# Side-chain swaps in a minibinder against RNA polymerase subunit beta

The target was DNA-directed RNA polymerase subunit beta from Nocardia fluminea.

Target sequence, possibly a single domain of the protein: MTGRITMRAGLVGAVMMPIELAHRVRTTLDVRGVAPLPIIGHPRATMWTFLVRGDIVPVGDPAEVARLWAARVVVIRDGDIALPSPAPDPLMIRTWISPAISAFRPSGSVVLECARQCLAGQPRR

Starting binder sequence: MTANEAYERVFEAWKRTMIFLVREEPKKAKKALKELKKALKEFEKTDAKKKTIKKRRKEFKELEKEVN

The two are predicted to dock like this:
């Protein structure tokens, strides 16, 4: 196995979620003009990971925590974030859905709130 | 330990398990799953509602199958 590429979470964080939810979130944010959205795909796990600014505060509300767990939404605020390798990955563990072409990262709190709104169904606003 | 403190530990261990599972790091995912099981045992000792405890236990069993 060739070398794994990682980045340390902190100033940059991540929000991981199932592909179906992630599609809705990406579409919603794109309509709202939040772009570009750097997104890592995990095809075998059927999950996408949005790379975001590390501005997400810990979730304190137990009901909100339970909703995130049930929806498989994972907020990454620390530790390493694994990035796709430029070399081909025959196991298809990680791939870019939308590559990070610049240093820009969307607000993590905005991405997370969008995911919450998508989980609650159609936003009325 | 309060129910809220124990629940937070369960949630954090679940997050680590999910992260390593998705990264395809099975040794680390199994280690995090053991921590989740331990945290869940502590949560079960609290005064949390039995319905909530039962739901977390079921979700743990499903995740255990995914990891192993």
């Amino acid at each position: 196995m060739t070398g794994r590429i990682t980045m340390r979470a902190g100033l940059v964080g991540a929000v991981m979620m199932p592909i179906e939810l992630a599609h809705r979130v990406r579409t919603t944010l794109d309509v709202r003009g939040v772009a570009p959205l750097p997104i890592i795909g995990h095809p075998r796990a059927t999950m996408w990971t949005f790379l975001v600014r590390g501005d997400i505060v810990p979730v304190g509300d137990p009901a909100e925590v339970a909703r995130l767990w049930a929806a498989r939404v994972v907020v990454i605020r620390d530790g390493d974030i694994a990035l796709p390798s430029p070399a081909p990955d025959p196991l298809m563990i990680r791939t870019w859905i939308s590559p990070a072409i610049s240093a820009f990262r969307p607000s993590g709190s905005v991405v997370l709130e969008c995911a919450r709104q998508c989980l609650a169904g159609q936003p009325r606003r | 330990m309060t129910a809220n403190e124990a629940y937070e530990r369960v949630f954090e261990a679940w997050k680590r398990t999910m992260i390593f599972l998705v990264r395809e790091e099975p040794k680390k995912a199994k280690k995090a799953l053991k921590e989740l099981k331990k945290a869940l045992k502590e949560f079960e000792k609290t005064d949390a509602k039995k319905k909530t405890i039962k739901k977390r236990r079921k979700e743990f069993k499903e995740l255990e199958k995914e990891v192993n």

Every structure and effect described here came from computational prediction, and none was measured.

## Design 1: V10L/V22N

With V10L/V22N, the binder ranked far lower than the starting design, which remained the incumbent. Both valines lay in the binder's first helix, Val10 against target Trp69 and Val22 against target Met16, His42 and Ala45. The variant could not be placed reliably on the target. Leucine may have crowded the tryptophan, or asparagine's polar amide may have been costly to bury, but the two effects could not be separated.

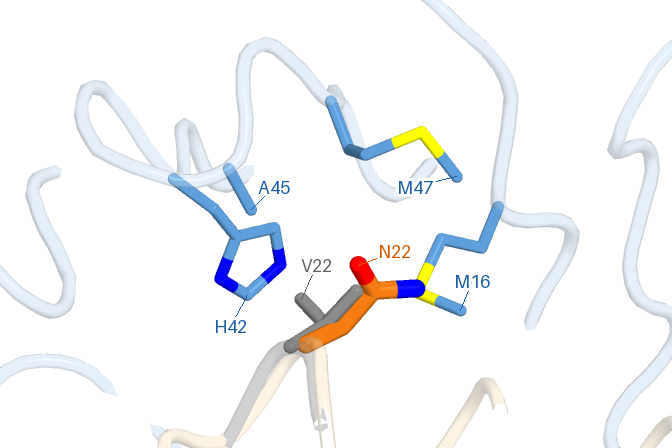
V22N overlaid on the earlier pose near target Met16, His42, Ala45 and Met47, with the old side chain gray, the new one orange and target residues blue. Here and below, any dashes link polar atoms that lie close in one sampled model; only those that persist from model to model count as bonds in the text.

## Design 2: K15F/V22S

K15F/V22S was predicted to impair binding severely and was discarded. In the incumbent, binder Lys15 rested on target Val74 and hydrogen-bonded to the backbone of target Val75. No dependable arrangement emerged for the variant. Phenylalanine has no side-chain donor for such a bond, and serine offers less nonpolar surface than valine, so either swap could have done harm.

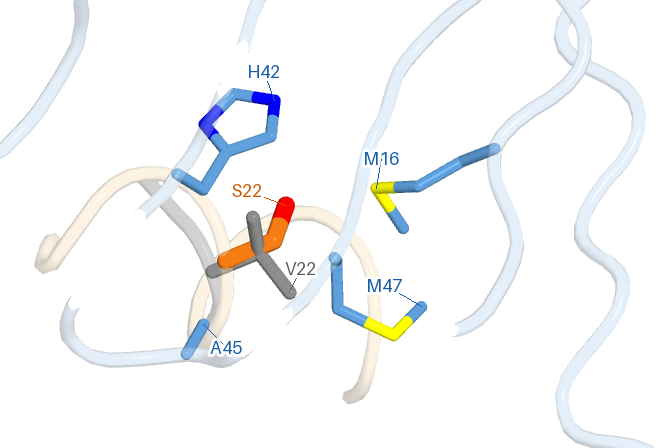
V22S superimposed on the earlier pose, beside target Met16, His42, Ala45 and Met47.

## Design 3: M18R/R23Y

M18R/R23Y ranked far higher and became the incumbent. At the end of the first helix, binder Arg23 had touched target Ala82 and bonded to the backbone of target Asp80, but it also sat near the like charge of target Arg4. Tyr23 instead lay against target His42, Ile81 and Ala82 and hydrogen-bonded to the Ala82 backbone.

Binder Arg18 kept methionine's contacts with target Arg72 and Val74, while bringing a positive charge close to Arg72. The chemistry made tyrosine the more plausible contributor, since it removed a repulsion and added packing, although neither swap was tested alone.

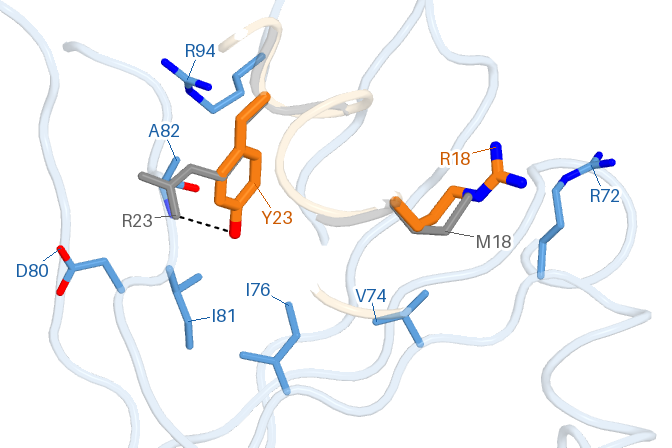
R23Y and M18R with target Arg72, Val74, Ile76, Asp80, Ile81, Ala82 and Arg94.

## Design 4: W14Y

W14Y left the ranking essentially unchanged, and the incumbent stayed. Binder Trp14, midway along the first helix, spanned target Trp69, Arg72 and Val74. Tyr14 touched only Trp69 but added a hydrogen bond to its backbone, which may have compensated for the smaller ring.

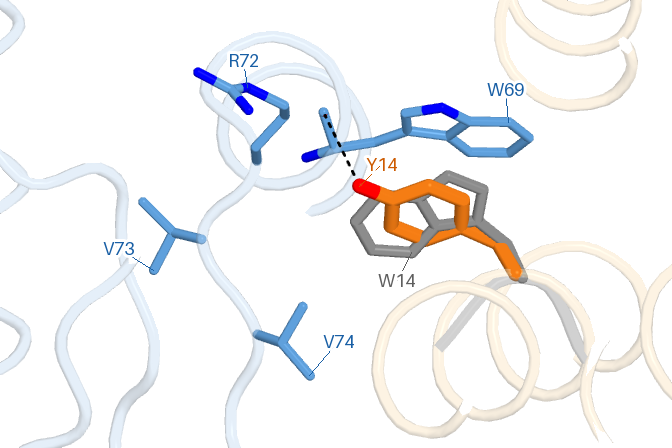
W14Y beside target Trp69, Arg72, Val73 and Val74.

## Design 5: K15N/E25D

The K15N/E25D design ranked lower and was set aside. Binder Asn15 still touched target Val74 and avoided lysine's repulsion with target Arg77, but it lacked the bond to the target Val75 backbone. In the loop after the first helix, binder Glu25 had formed a salt bridge with target Arg4, which the shorter Asp25 only grazed. Binder Tyr7 also lost contact with target Val65. Any of these losses could have mattered.

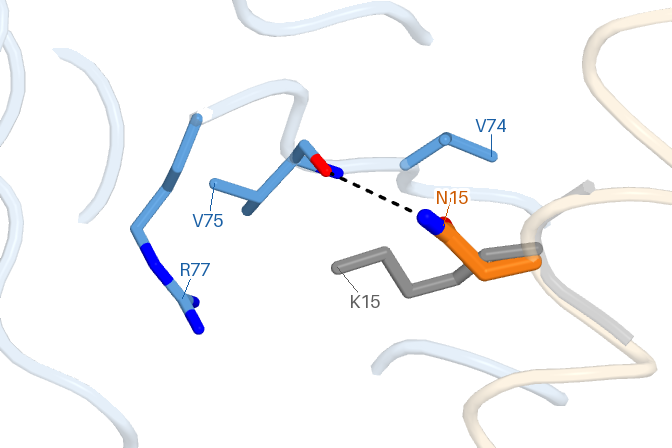
K15N near target Val74, Val75 and Arg77.

## Design 6: K15V/R56W

A steep fall in rank followed K15V/R56W, so neither swap was kept. Binder Arg56, in the third helix, had leaned on target Trp69, while binder Lys15 bonded to the target Val75 backbone. The variant's position was too uncertain for its contacts to be read. Valine favors helices less than lysine does and cannot make a side-chain hydrogen bond, and a rigid tryptophan may have fitted poorly beside Trp69. Both explanations remained conjecture.

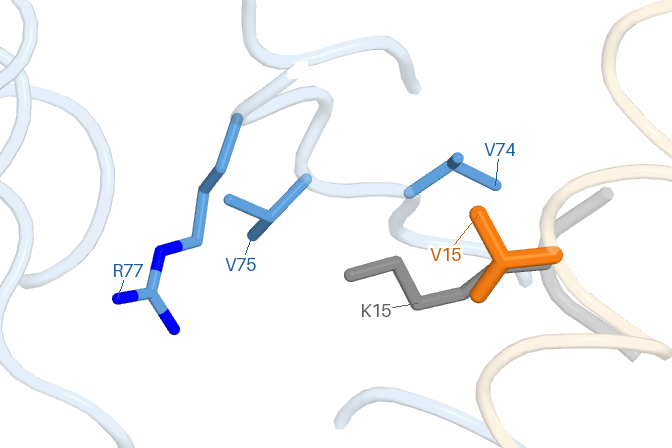
K15V with target Val74, Val75 and Arg77.

## Design 7: F11Q/E24D

F11Q/E24D was predicted to impair binding and was dropped. In the first helix, binder Phe11 had covered target Val65 and Trp69, whereas Gln11 reached only Val65. In the loop, binder Asp24 preserved glutamate's salt bridge to target Arg44 and its contact with target Ile93, but no longer packed along the arginine.

Elsewhere, binder Lys15 lost its bond to target Val75 and its proximity to target Arg77. Binder Ile19 and Tyr23 picked up target Met16, and Tyr23 bonded to the target Asp80 backbone. Placing an amide on a nonpolar patch was a plausible cost, though an unproven one.

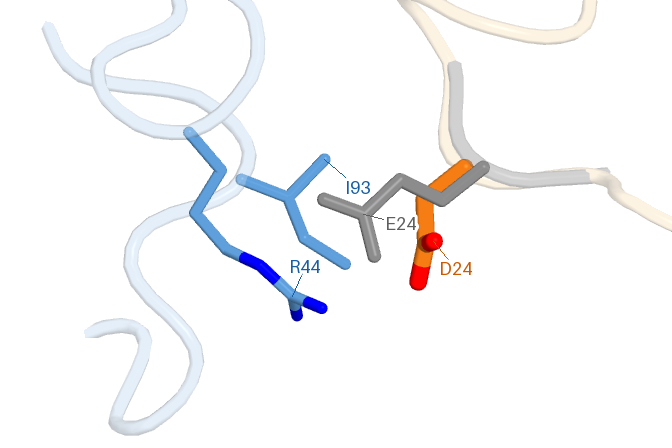
E24D next to target Arg44 and Ile93.

## Design 8: I19Y

The single swap I19Y ranked far lower, and isoleucine was retained. Binder Ile19, in the first helix, sat on the target strand residues Val74 and Ile76. Tyr19 kept Ile76, gave up Val74 and hydrogen-bonded to the backbone of target Asp80 and Ala82.

Binder Tyr23, one turn along, lost its own bond to Ala82, while gaining a bond to target Thr49 and contacts with target Met16 and Arg94. The tyrosines appeared to compete for the same backbone, suggesting that new hydrogen bonds can be a poor trade when they displace a neighbor.

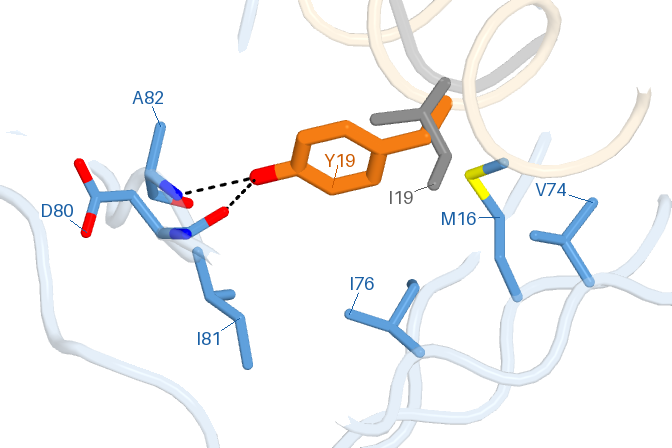
I19Y among target Met16, Val74, Ile76, Asp80, Ile81 and Ala82.

## Design 9: E25D

On its own, E25D ranked lower than the incumbent and was not adopted. Binder Asp25 held the salt bridge to target Arg4 this time, but lost the packing that Glu25 had made against it. Because the charge was unchanged, glutamate's extra methylene probably supplied useful reach and surface. This swap might therefore have accounted for the decline in design 5.

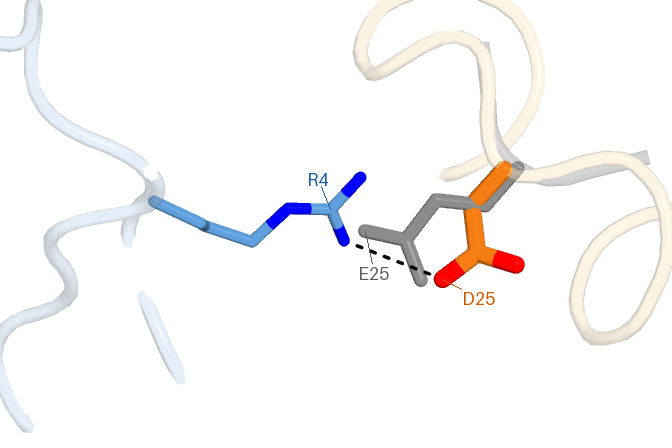
E25D facing target Arg4.

## Design 10: K15E/Y23N

Predicted binding weakened with K15E/Y23N, leaving the incumbent in place. Binder Glu15 touched target Val74 but made no bond to the target Val75 backbone. Binder Asn23 hydrogen-bonded to target Arg94, abandoning tyrosine's contacts with target His42, Ile81 and Ala82, including the backbone bond. Removing the repulsion with target Arg77 was apparently insufficient to offset these losses.

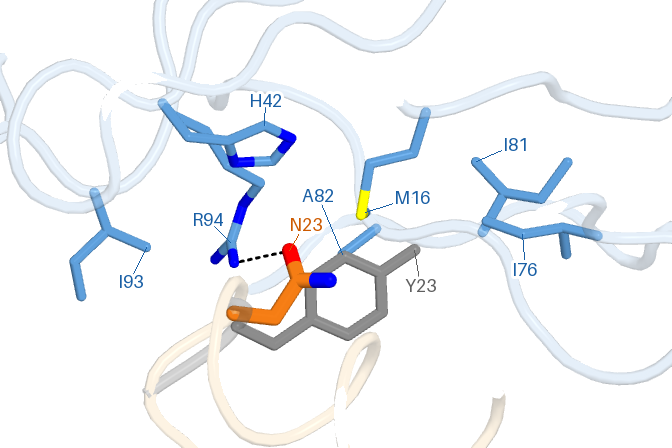
Y23N with target Met16, His42, Ile76, Ile81, Ala82, Ile93 and Arg94.

## Design 11: W14V

W14V ranked lower and was rejected. Where binder Trp14 had reached target Trp69, Arg72 and Val74, Val14 made no consistent contact, although binder Arg18 gained a bond to the Trp69 backbone. Together with the tolerated tyrosine of design 4, this suggested that the position needed a large side chain, such as an aromatic, to span the gap.

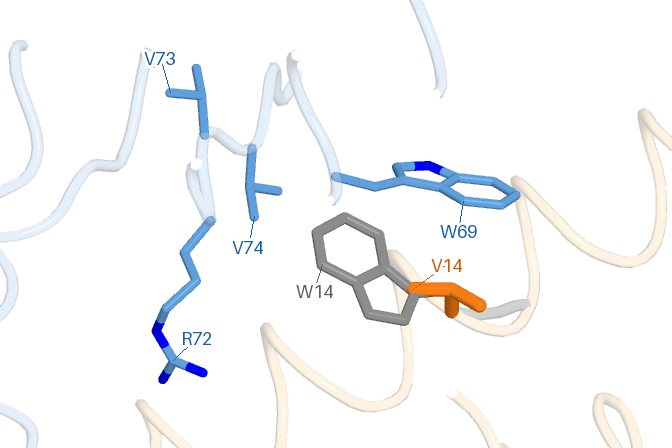
W14V opposite target Trp69, Arg72, Val73 and Val74.

## Design 12: K15N/R56I

K15N/R56I was predicted to improve binding, and both swaps were carried forward. Here binder Asn15 lay against target Val74 and Val75 and kept the Val75 backbone bond, without placing a positive charge near target Arg77. Binder Glu12 now formed a salt bridge with that arginine, though it also approached the like charge of target Asp78.

Binder Ile56 contacted target Trp69, as arginine had, and binder Thr52 gained target Pro62. Binder Trp14 lost contact with target Arg72, and binder Glu59 lost its hydrogen bond to Trp69. Better charge pairing or a more nonpolar partner for Trp69 could have explained the gain.

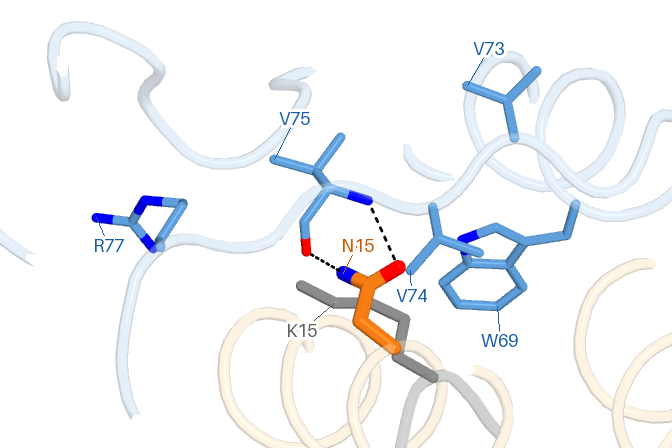
K15N alongside target Trp69, Val73, Val74, Val75 and Arg77.

## Design 13: Y7A

Y7A ranked far higher and took over as the incumbent. Early in the first helix, binder Tyr7 had contacted target Val59, Pro62 and Val65, while Ala7 touched only Pro62. Its neighbors gained ground: binder Asn4 met target Gly60, and binder Phe11 exchanged target Trp69 for Val59 and Leu68. Farther along, binder Arg18 lost target Arg72, and binder Val22 lost target Met47.

The bulky tyrosine had probably kept the helix from settling against this target loop. A side chain can make several contacts and still obstruct a better fit.

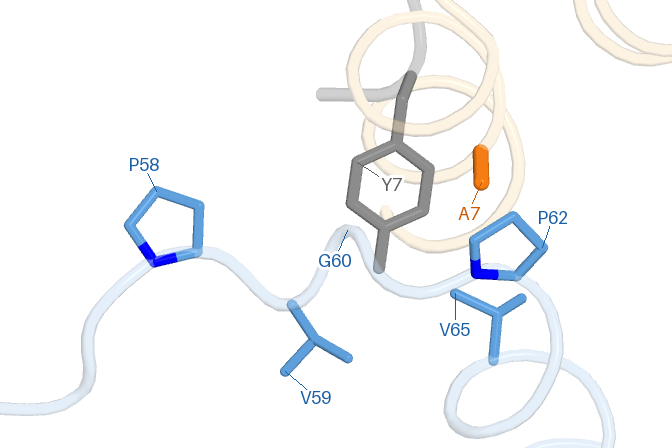
Y7A against target Pro58, Val59, Gly60, Pro62 and Val65.

## Design 14: W14Y/E24G

W14Y/E24G ranked about level with the incumbent and did not replace it. Binder Trp14 by now touched target Trp69, Arg72, Val73 and Val74. Tyr14 kept all but Arg72 and bonded to the Val73 backbone. Binder Gly24 surrendered the salt bridge to target Arg44 and the contact with target Ile93.

Binder Lys28 also moved clear of target Arg4, and binder Ala48 left target Pro62. The Arg44 salt bridge seemed dispensable, unless the other changes masked its loss.

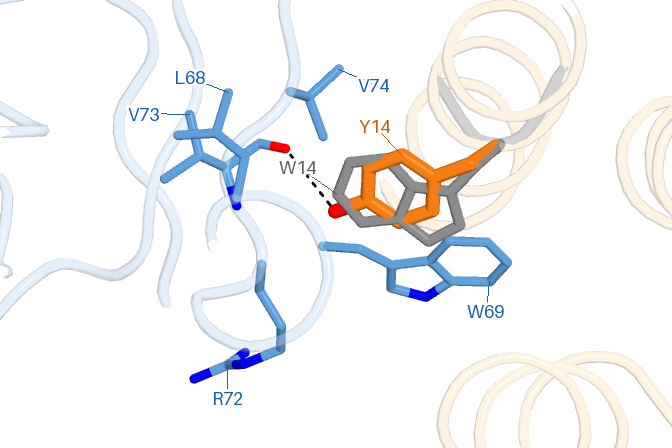
W14Y with target Leu68, Trp69, Arg72, Val73 and Val74.

## Design 15: N4Y/F11W

The N4Y/F11W pair ranked lower and was not kept. Binder Tyr4 extended asparagine's contact with target Gly60 to Asp61 and Pro62. Binder Trp11 retained target Val59, Val65 and Val75, added Pro58 and Arg77, and lost Leu68. The broader contacts did not clearly explain the decline, though extra bulk near this target loop may again have hindered seating.

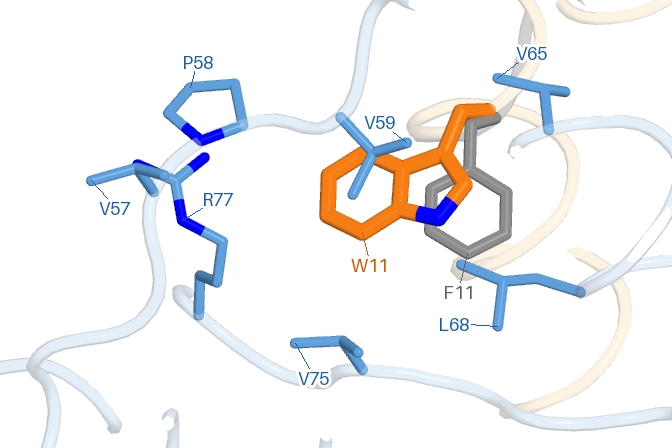
F11W amid target Val57, Pro58, Val59, Val65, Leu68, Val75 and Arg77.

## Design 16: Y23F/L36F

Y23F/L36F was predicted to impair binding greatly, and the incumbent stood. Binder Phe23 touched target His42, Ile81 and Ala82 but, lacking a hydroxyl, lost tyrosine's bond to the Ala82 backbone. In the second helix, binder Phe36 contacted target Trp69, as leucine had.

Binder Phe11 regained Trp69, while binder Ala48, Ile56 and Glu59 lost target Pro62, Ala66 and Ala70, respectively. The missing bond, displacement of the third helix by the larger Phe36, or both could have been responsible.

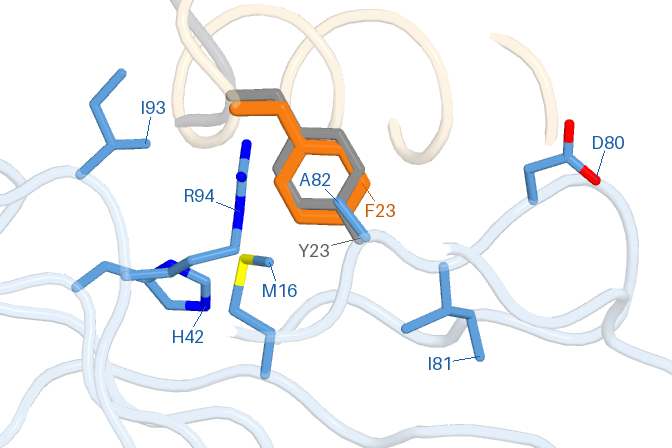
Y23F near target Met16, His42, Asp80, Ile81, Ala82, Ile93 and Arg94.

## The final design: Y7A/K15N/M18R/R23Y/R56I

Design 13 was the best overall. It ranked far higher than the start, and its interface was predicted with confidence.

Final binder sequence: MTANEAAERVFEAWNRTRIFLVYEEPKKAKKALKELKKALKEFEKTDAKKKTIKKIRKEFKELEKEVN

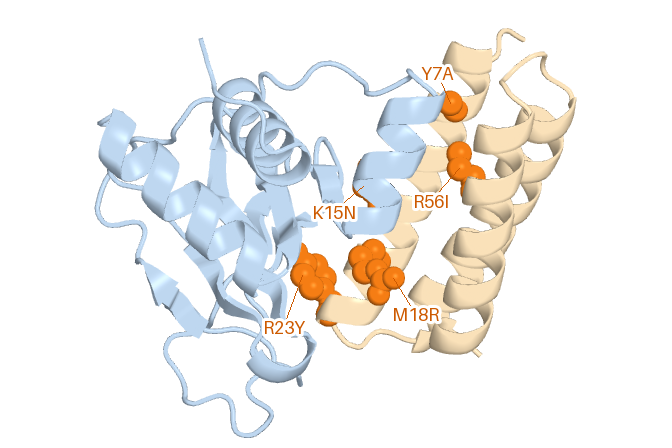
The whole final complex, with the target pale blue, the binder pale orange and side chains that differ from the start as orange spheres.

## What this target wants from a binder

The predictions favored an interface carried mainly by the binder's first helix. Near target Pro62, they preferred a small residue at binder position 7, with Phe11 lying on the adjacent nonpolar patch. Position 14 accepted tryptophan or tyrosine. Neutral Asn15 and aliphatic Ile19 accompanied the best fit along the target strand around Val74, and Val22 stayed against target Met16, His42 and Ala45. Binder Tyr23 supplied both a ring and a hydrogen bond at target Ala82.

In the binder's loop, glutamate was favored over aspartate at position 25, whereas Glu24 appeared replaceable. Binder Val10, Leu36, Ile56, Phe60 and Leu63 gave target Trp69 nonpolar surroundings. Asn15, Arg18, Tyr23 and Ile56 all entered through paired swaps, so their individual value remained uncertain.

The predictions argued against tyrosine at binder positions 7 and 19 and valine at 14. Less conclusively, because the swaps came in pairs, they also disfavored polar residues at 22, replacing Phe11 or Tyr23, and adding bulk at 10, 36 or 56 around target Trp69.